Mutating a Minibinder Against Superoxide Dismutase

The target is superoxide dismutase: MNDSIKKYISIAEAASSVKKIPIPYSVSSLSPTFSKDLVELHYGTLYSNYISSVNKDPSNKFSFAGAYLHGIYFSQFTDSQKRYSPSGILLKDIKSKFTSFSKFKNEVISACMDVHGSGWIYVSNTLVIKEIPNHEVRDDIFLLIDCWEHAYMLDYKADKKSYYENIWNIFNWEYLEGMYSQ

The starting minibinder has the sequence: MSDDDLEELLEAFTNMFLRVVKQLAKLFKKKGINGAKAQFFLYPFRSAFISFLEFILELDDKKKKKK

Co-folded model of the target and the binder:
């Protein structure tokens, strides 16, 4: 009976394990915003470590939230940039709340600069700018920026402002418009 | 309940769990749900089911130690 129960645990774990979210771009193709080395470390190693930790201990809320947030974070980028701003309903709503896309972008960057310690800034699907300390799950994320030092230190050192400015050059706005409408 | 009856029940529950996970994954894909978010929604089912199986394993271990 014990071996049979362990068999069914293994089957359930394999079928429902948390998996790394695949990216449609190469680790080298987000240059110059992110170097190949930074993407290999952040997506390749650190994200994979969160995945491994949560699959080893499903009660580890920190690792679960880390895996969740990093999956969202890397899904937002493109190496085939078609445009650098939102359109449609998202742009209309941004203008209504923030006056312009430029002002919206600057408020998000300002929020990122104000983060003390390890955390994230996100914009909700009601266009509210919020902070996540460390790693925590949120169900209303439209746009997410990693403010942990591991997200920028290799490429930007202490110049986190340049990171927060440059990340806007690689956002996939077609994808983000979809996230907003969810 | 015999060991054979318990095995049959565990197999049935595991097959039902696998079917539910598969059908929910199909629904989320059809609805265009982000993969990371989809895993978040499925996590409570995974956690509850594995916790149930681990509890059964714990009971079986206690039963053997008493003999």
């Amino acid at each position: 009976m014990n071996d049979s129960i362990k068999k069914y645990i293994s089957i359930a774990e394999a079928a429902s394990s948390v998996k790394k979210i695949p990216i449609p771009y190469s680790v080298s193709s987000l240059s110059p915003t992110f170097s190949k080395d930074l993407v290999e470390l952040h997506y390749g190693t650190l994200y994979s470590n969160y995945i491994s930790s949560v699959n080893k201990d499903p009660s580890n809320k920190f690792s679960f939230a880390g895996a969740y947030l990093h999956g969202i974070y890397f899904s937002q980028f493109t190496d085939s940039q078609k445009r650098y701003s939102p359109s449609g309903i998202l742009l209309k709503d941004i203008k209504s709340k923030f006056t312009s896309f430029s002002k919206f972008k600057n408020e998000v960057i300002s929020a990122c600069m104000d983060v003390h310690g390890s955390g994230w800034i996100y914009v909700s699907n009601t266009l509210v700018i919020k902070e996540i300390p460390n790693h925590e799950v949120r169900d209303d994320i439209f746009l997410l920026i990693d403010c942990w030092e591991h997200a920028y230190m290799l490429d930007y050192k202490a110049d986190k402002k340049s990171y927060y400015e440059n990340i806007w050059n690689i956002f996939n706005w077609e994808y983000l418009e979809g996230m907003y409408s969810q | 309940m015999s060991d054979d009856d318990l095995e049959e029940l565990l197999e049935a529950f595991t097959n039902m769990f696998l079917r539910v996970v598969k059908q929910l994954a199909k629904l989320f894909k059809k609805k265009g749900i982000n993969g990371a978010k989809a895993q978040f929604f499925l996590y409570p089912f995974r956690s509850a089911f594995i916790s149930f199986l681990e509890f059964i394993l714990e009971l079986d271990d206690k039963k053997k130690k008493k003999k």

All structures and changes in binding described here come from computer prediction, not from laboratory measurement.

The first design carries p.Ile50Val in the binder's second helix, where Ile50 rests against target Ala12 and Glu13. As a variant of the parent, here the starting sequence, it is predicted to be a weaker binder. Valine reaches the same two residues, but with one carbon fewer it may fill the space less well.

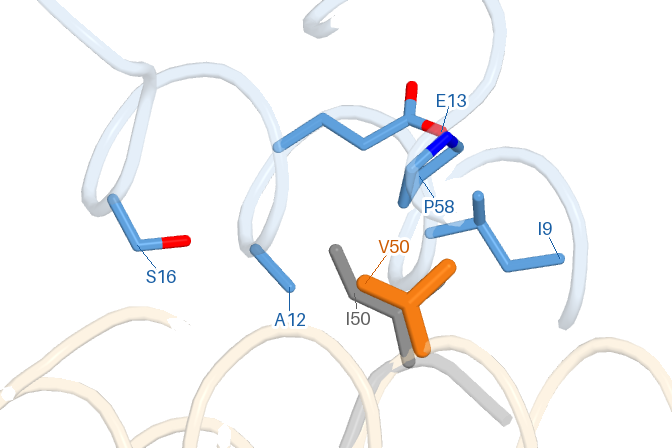
The p.Ile50Val site, with the old side chain in gray, the new one in orange and target residues, including Ala12 and Glu13, in blue. Throughout, dashed lines are the polar contacts of just the one model drawn; the text follows the consensus of the predictions, so the two can differ.

The next design is p.Leu53Trp/p.Glu54Ser/p.Ile56Val, farther along the same helix. Leu53 lies against target Tyr8 and Ile9, Glu54 is near the like charge of target Glu13, and Ile56 touches target Ile5. After these mutations, the binder is expected to lose affinity relative to the parent. No reliable bound structure emerges, so crowding by tryptophan is only one possible cause.

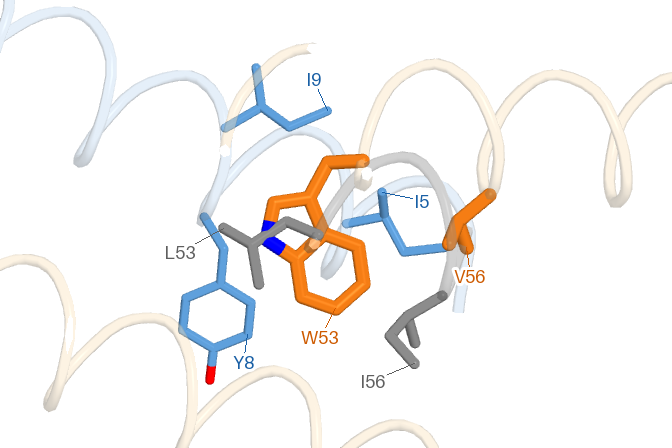
The p.Leu53Trp and p.Ile56Val mutations with target Ile5, Tyr8 and Ile9.

The mutation p.Pro44Arg replaces a second-helix proline that has no lasting contact with the target. This binder should, by prediction, bind more avidly than the parent, and it becomes the new parent. Arg44 only grazes target Asp139. Elsewhere, binder Glu7 gains a salt bridge to target Lys7 and binder Arg46 settles against target Ala12 and Glu13, while some other contacts lapse. Proline interrupts helical hydrogen bonding, so its removal may matter as much as the positive charge placed near an aspartate.

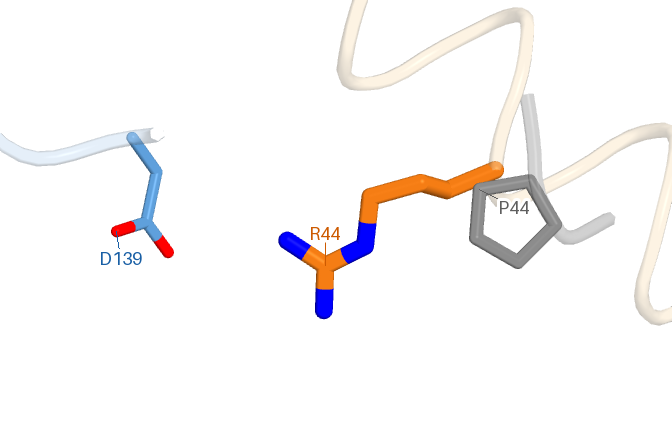
The p.Pro44Arg mutation with target Asp139.

The design p.Phe17Met/p.Ile50Leu/p.Glu54Gln alters both helices. In the parent, Phe17 of the first helix meets target Ala12, Ile50 meets target Ile9, and Glu54 brushes target Ile5 and Ile9. Against the target, this variant is predicted to perform far worse than the parent. Its placement is too uncertain to show why, although reshaping two hydrophobic contacts at once could spoil the fit.

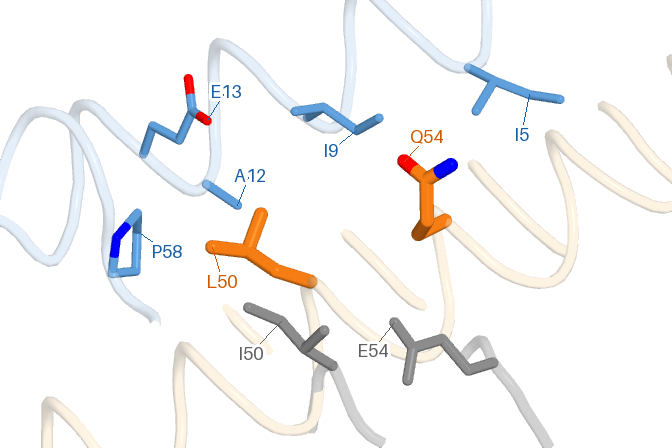
The p.Ile50Leu and p.Glu54Gln mutations with target Ile5, Ile9, Ala12 and Glu13.

In p.Phe17Ser/p.Leu57Phe, the ring on target Ala12 is replaced along with Leu57, which contacts target Met1 and Ile5 from late in the second helix. The variant is modelled as a much weaker binder than the parent. Phe57 keeps the leucine's partners and adds target Asn2, whereas Ser17 makes no persistent contact. Loss of Phe17 is a plausible cause shared with the preceding design, though neither isolates it.

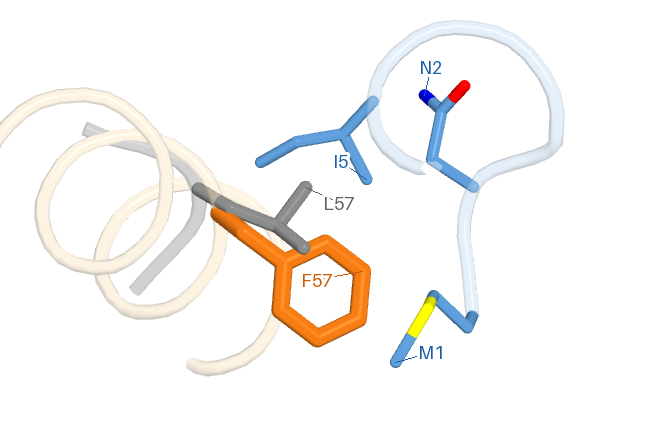
The p.Leu57Phe mutation with target Met1, Asn2 and Ile5, the old binder superimposed on the new pose.

The design p.Phe40Leu/p.Leu57Glu again changes the leucine on target Met1 and Ile5, together with second-helix Phe40, which touches target Tyr68, Val137 and Asp139. After these mutations, the binder shows a computed gain in affinity over the parent, and both are carried forward. Leu40 sits among target Phe64, Tyr68 and Val137, a largely hydrophobic patch that may suit its shape. Glu57 retains the old contacts and adds a hydrogen bond to the backbone of target Asn2. Either mutation, or both, could account for the gain.

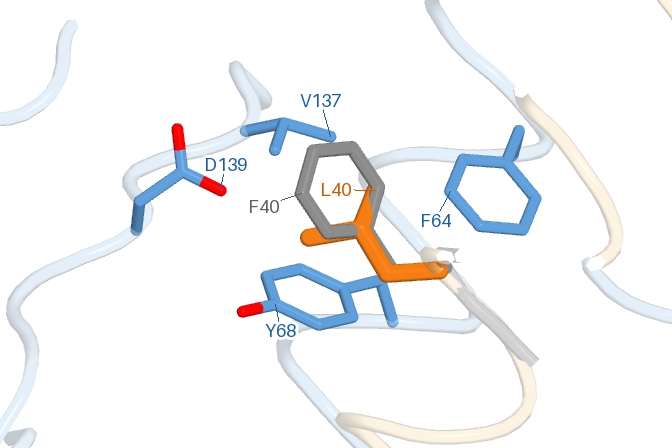
The p.Phe40Leu mutation with target Phe64, Tyr68, Val137 and Asp139.

Three charged residues change in p.Glu7Met/p.Arg44Tyr/p.Arg46Gly. Glu7, in the first helix, hydrogen-bonds to target Ser4 and Tyr8 and pairs with target Lys7. Arg44 now forms a salt bridge with target Asp139, while Arg46 lies on target Glu13 and Ser16 and bonds to the latter's backbone. This binder is expected to bind about as avidly as the parent, which is retained. Tyr44 and Gly46 hardly reach the target, but Met7 fits against target Met1, Ser4 and Tyr8, and binder Glu57 gains a salt bridge to target Lys6. The new contacts may offset those lost.

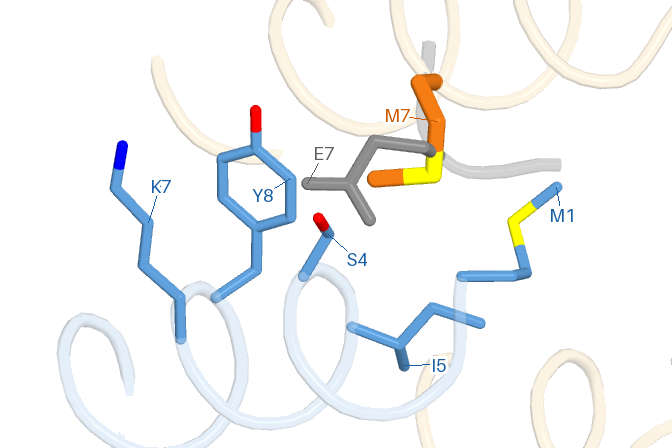
The p.Glu7Met mutation with target Met1, Ser4, Lys7 and Tyr8.

In p.Phe13Gln/p.Asn34Asp/p.Glu57Ala, the original Phe13 has no stable target contact. Asn34, in the loop between the helices, hydrogen-bonds to target Tyr175 and touches target Met179, and Glu57 engages target Met1, Asn2 and Ile5. The variant is predicted to perform on par with the parent and is not adopted. Gln13 remains out of contact, Asp34 preserves the loop's interactions, and Ala57 touches only target Ile5. This suggests that the hydrogen bond from Glu57 is dispensable.

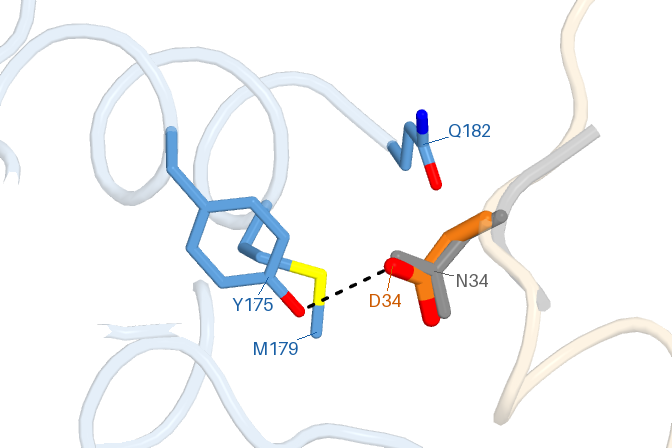
The p.Asn34Asp mutation with target Tyr175, Met179 and Gln182.

The mutation p.Lys37Ser shortens a second-helix residue that just reaches target Gln182. The result is modelled as an equally effective binder, and the parent stands. Ser37 has no regular partner, and the hydrogen bond from binder Asn34 to target Tyr175 disappears, so this part of the interface probably contributes little.

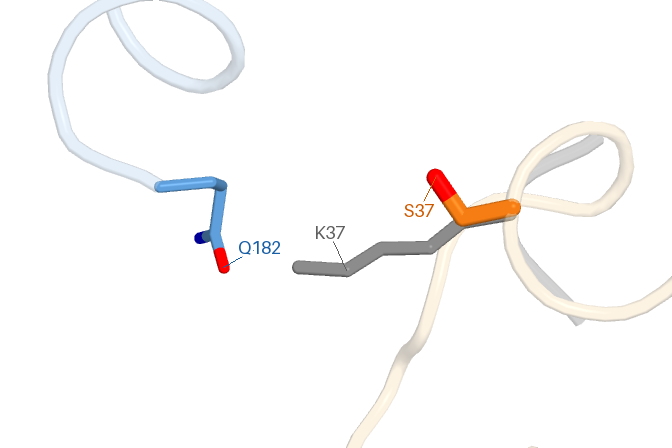
The p.Lys37Ser mutation with target Gln182.

In p.Thr14Trp/p.Gln39Glu/p.Tyr43Val, the first-helix threonine being replaced rests on target Tyr8 and Ile11. In the second helix, Gln39 touches target Val18 and bonds to the backbone of target Lys19, while Tyr43 lies against target Pro58 and Phe64 and bonds to the proline's backbone. After these mutations, the binder shows a large predicted loss in affinity relative to the parent. With no dependable bound structure, the cause is unresolved. Tryptophan may be too bulky, and neither a glutamate nor a valine side chain can donate a hydrogen bond to a backbone carbonyl.

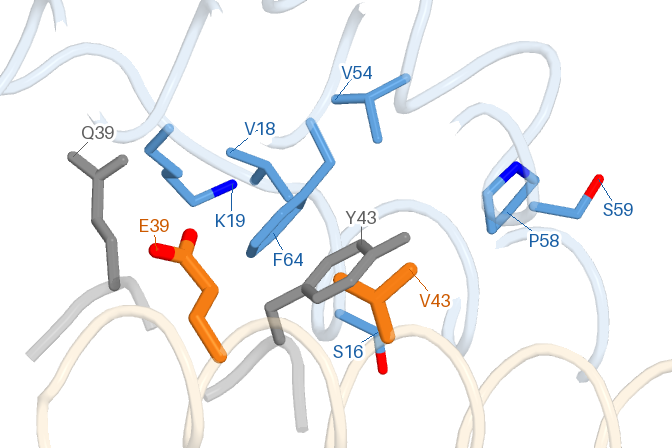
The p.Gln39Glu and p.Tyr43Val mutations with target Val18, Lys19, Pro58 and Phe64.

The design p.Glu7Lys/p.Glu54Val replaces the glutamate that engages target Ser4, Lys7 and Tyr8, and another that now leans on target Ile5. It is expected to bind as avidly as the parent and is not carried forward. Binder Lys7 skims target Tyr8, Val54 skims target Ile5, and binder Arg46 gains a hydrogen bond to the backbone of target Pro58. The salt bridge from binder position 7 thus appears unnecessary.

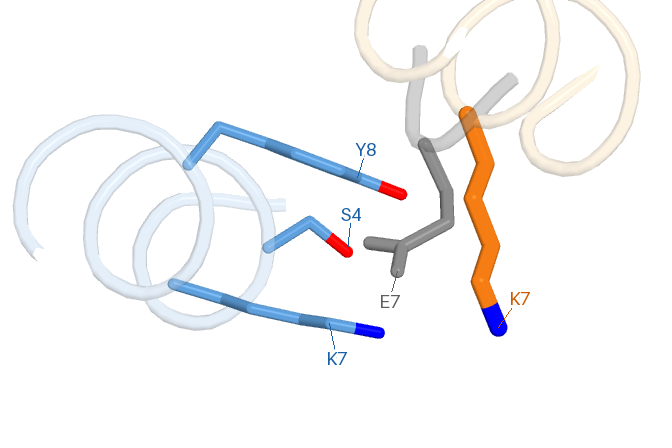
The p.Glu7Lys mutation with target Ser4, Lys7 and Tyr8.

In p.Glu7Asp/p.Phe41Ile/p.Ser47Asn, that same Glu7 changes alongside two second-helix residues with no consistent target contact. The variant is predicted to perform better than the parent and replaces it. Asp7 lacks the salt bridge but keeps the hydrogen bonds to target Ser4 and Tyr8, and its backbone also bonds to Tyr8. Ile41 and Asn47 stay out of contact, while binder Arg46 bonds to the backbone of target Pro58. The shorter acid may seat the first helix more snugly, although indirect effects of the other two mutations cannot be excluded.

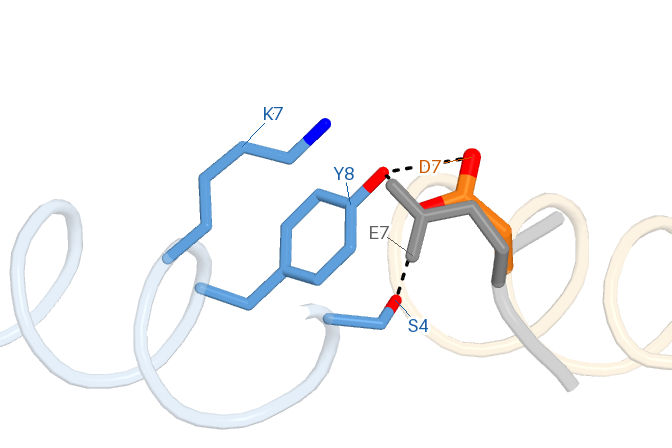
The p.Glu7Asp mutation with target Ser4, Lys7 and Tyr8.

The mutation p.Val21Asp changes a first-helix valine in light contact with target Ala15. As a variant of the parent, it is predicted to be a far weaker binder. Asp21 forms a hydrogen bond to target Ser16, but binder Arg46, Ile50 and Leu53 lose interactions with target Pro58, Ile9 and Ile5, respectively. A likely explanation is that the new bond cannot repay the cost of drawing a carboxylate out of water and disturbing the packing.

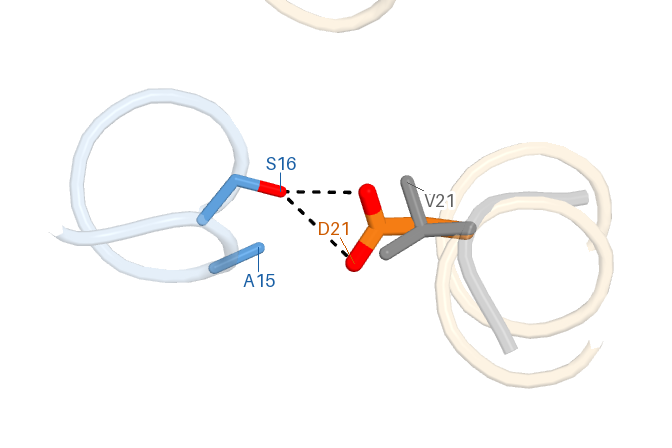
The p.Val21Asp mutation with target Ala15 and Ser16.

The mutation p.Ile50Val is now made in the current parent, where Ile50 contacts target Ile9 and Glu13. This binder is computed to bind about as avidly as the parent, which keeps its isoleucine. Val50 holds only target Ile9, while binder Gln39 gains contact with target Val18. The same mutation was unfavorable in the starting sequence, so its effect seems to depend on the surrounding residues.

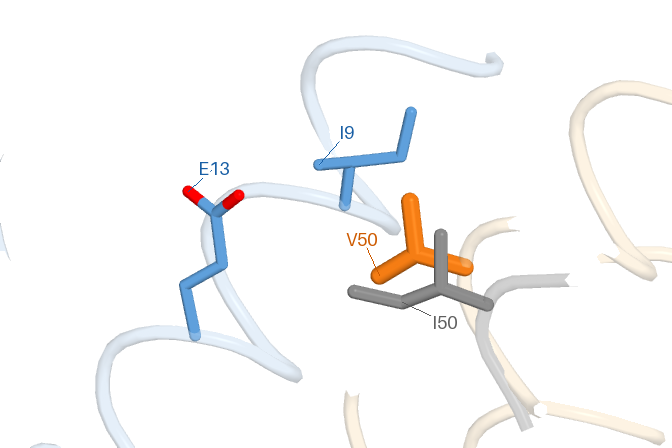
The p.Ile50Val mutation with target Ile9 and Glu13.

The design p.Val21Asp/p.Ala36Gln changes the valine near target Ala15 together with Ala36, which sits against target Tyr68 and Ile72 early in the second helix. The variant is predicted to perform far worse than the parent. Gln36 adds contacts with target Ile21 and Gly71 and bonds to the backbone of target Tyr68, while Asp21 scarcely meets target Ala15 and Ser16. Binder Arg46, Ile50 and Leu53 lose the same interactions as with p.Val21Asp alone, which points to the aspartate as the cause. The glutamine's extra contacts do not rescue it.

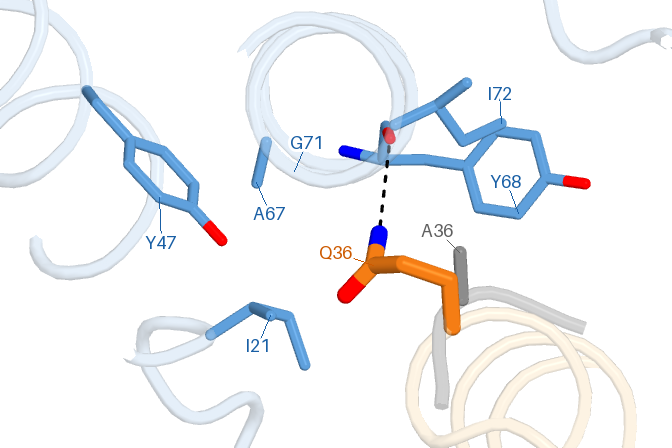
The p.Ala36Gln mutation with target Ile21, Tyr68, Gly71 and Ile72.

The best design overall, predicted to bind far better than the starting sequence, is p.Glu7Asp/p.Phe40Leu/p.Phe41Ile/p.Pro44Arg/p.Ser47Asn/p.Leu57Glu: MSDDDLDELLEAFTNMFLRVVKQLAKLFKKKGINGAKAQLILYRFRNAFISFLEFIEELDDKKKKKK

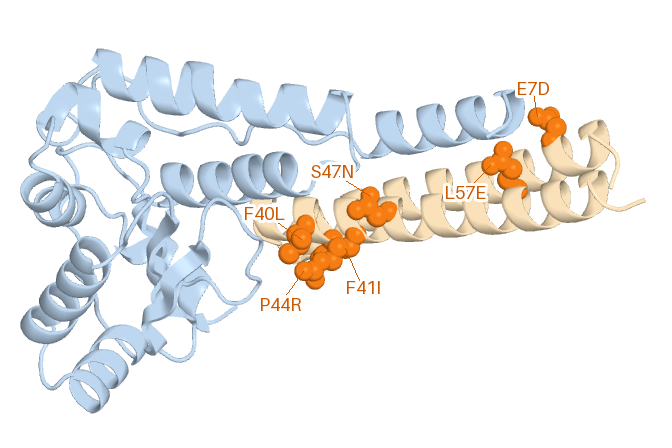
The final complex, with the target in pale blue, the binder in pale orange and side chains that differ from the start as orange spheres.

The predictions favor a binder that covers the target's helix from Ile5 to Glu13 with mostly hydrophobic side chains: Leu10, Thr14, Phe17 and Leu18 from the binder's first helix, and Phe49, Ile50 and Leu53 from its second. Binder Ala36, Leu40 and Tyr43 cover another patch around target Phe64 and Tyr68. Hydrogen bonds complete the modelled interface, running from binder Asp7 to target Ser4 and Tyr8, and from binder Gln39, Tyr43, Arg46 and Glu57 to the target backbone. Of the retained mutations, only arginine in place of proline at position 44 has a predicted benefit shown on its own.

Binder positions 7, 37 and 57 appear tolerant, and no single salt bridge seems essential. The predictions argue against aspartate at position 21 and, less directly, against giving up Phe17 or changing Thr14, Gln39 and Tyr43 together. On the whole, they favor an uninterrupted second helix and well-fitted nonpolar packing over a greater number of contacts.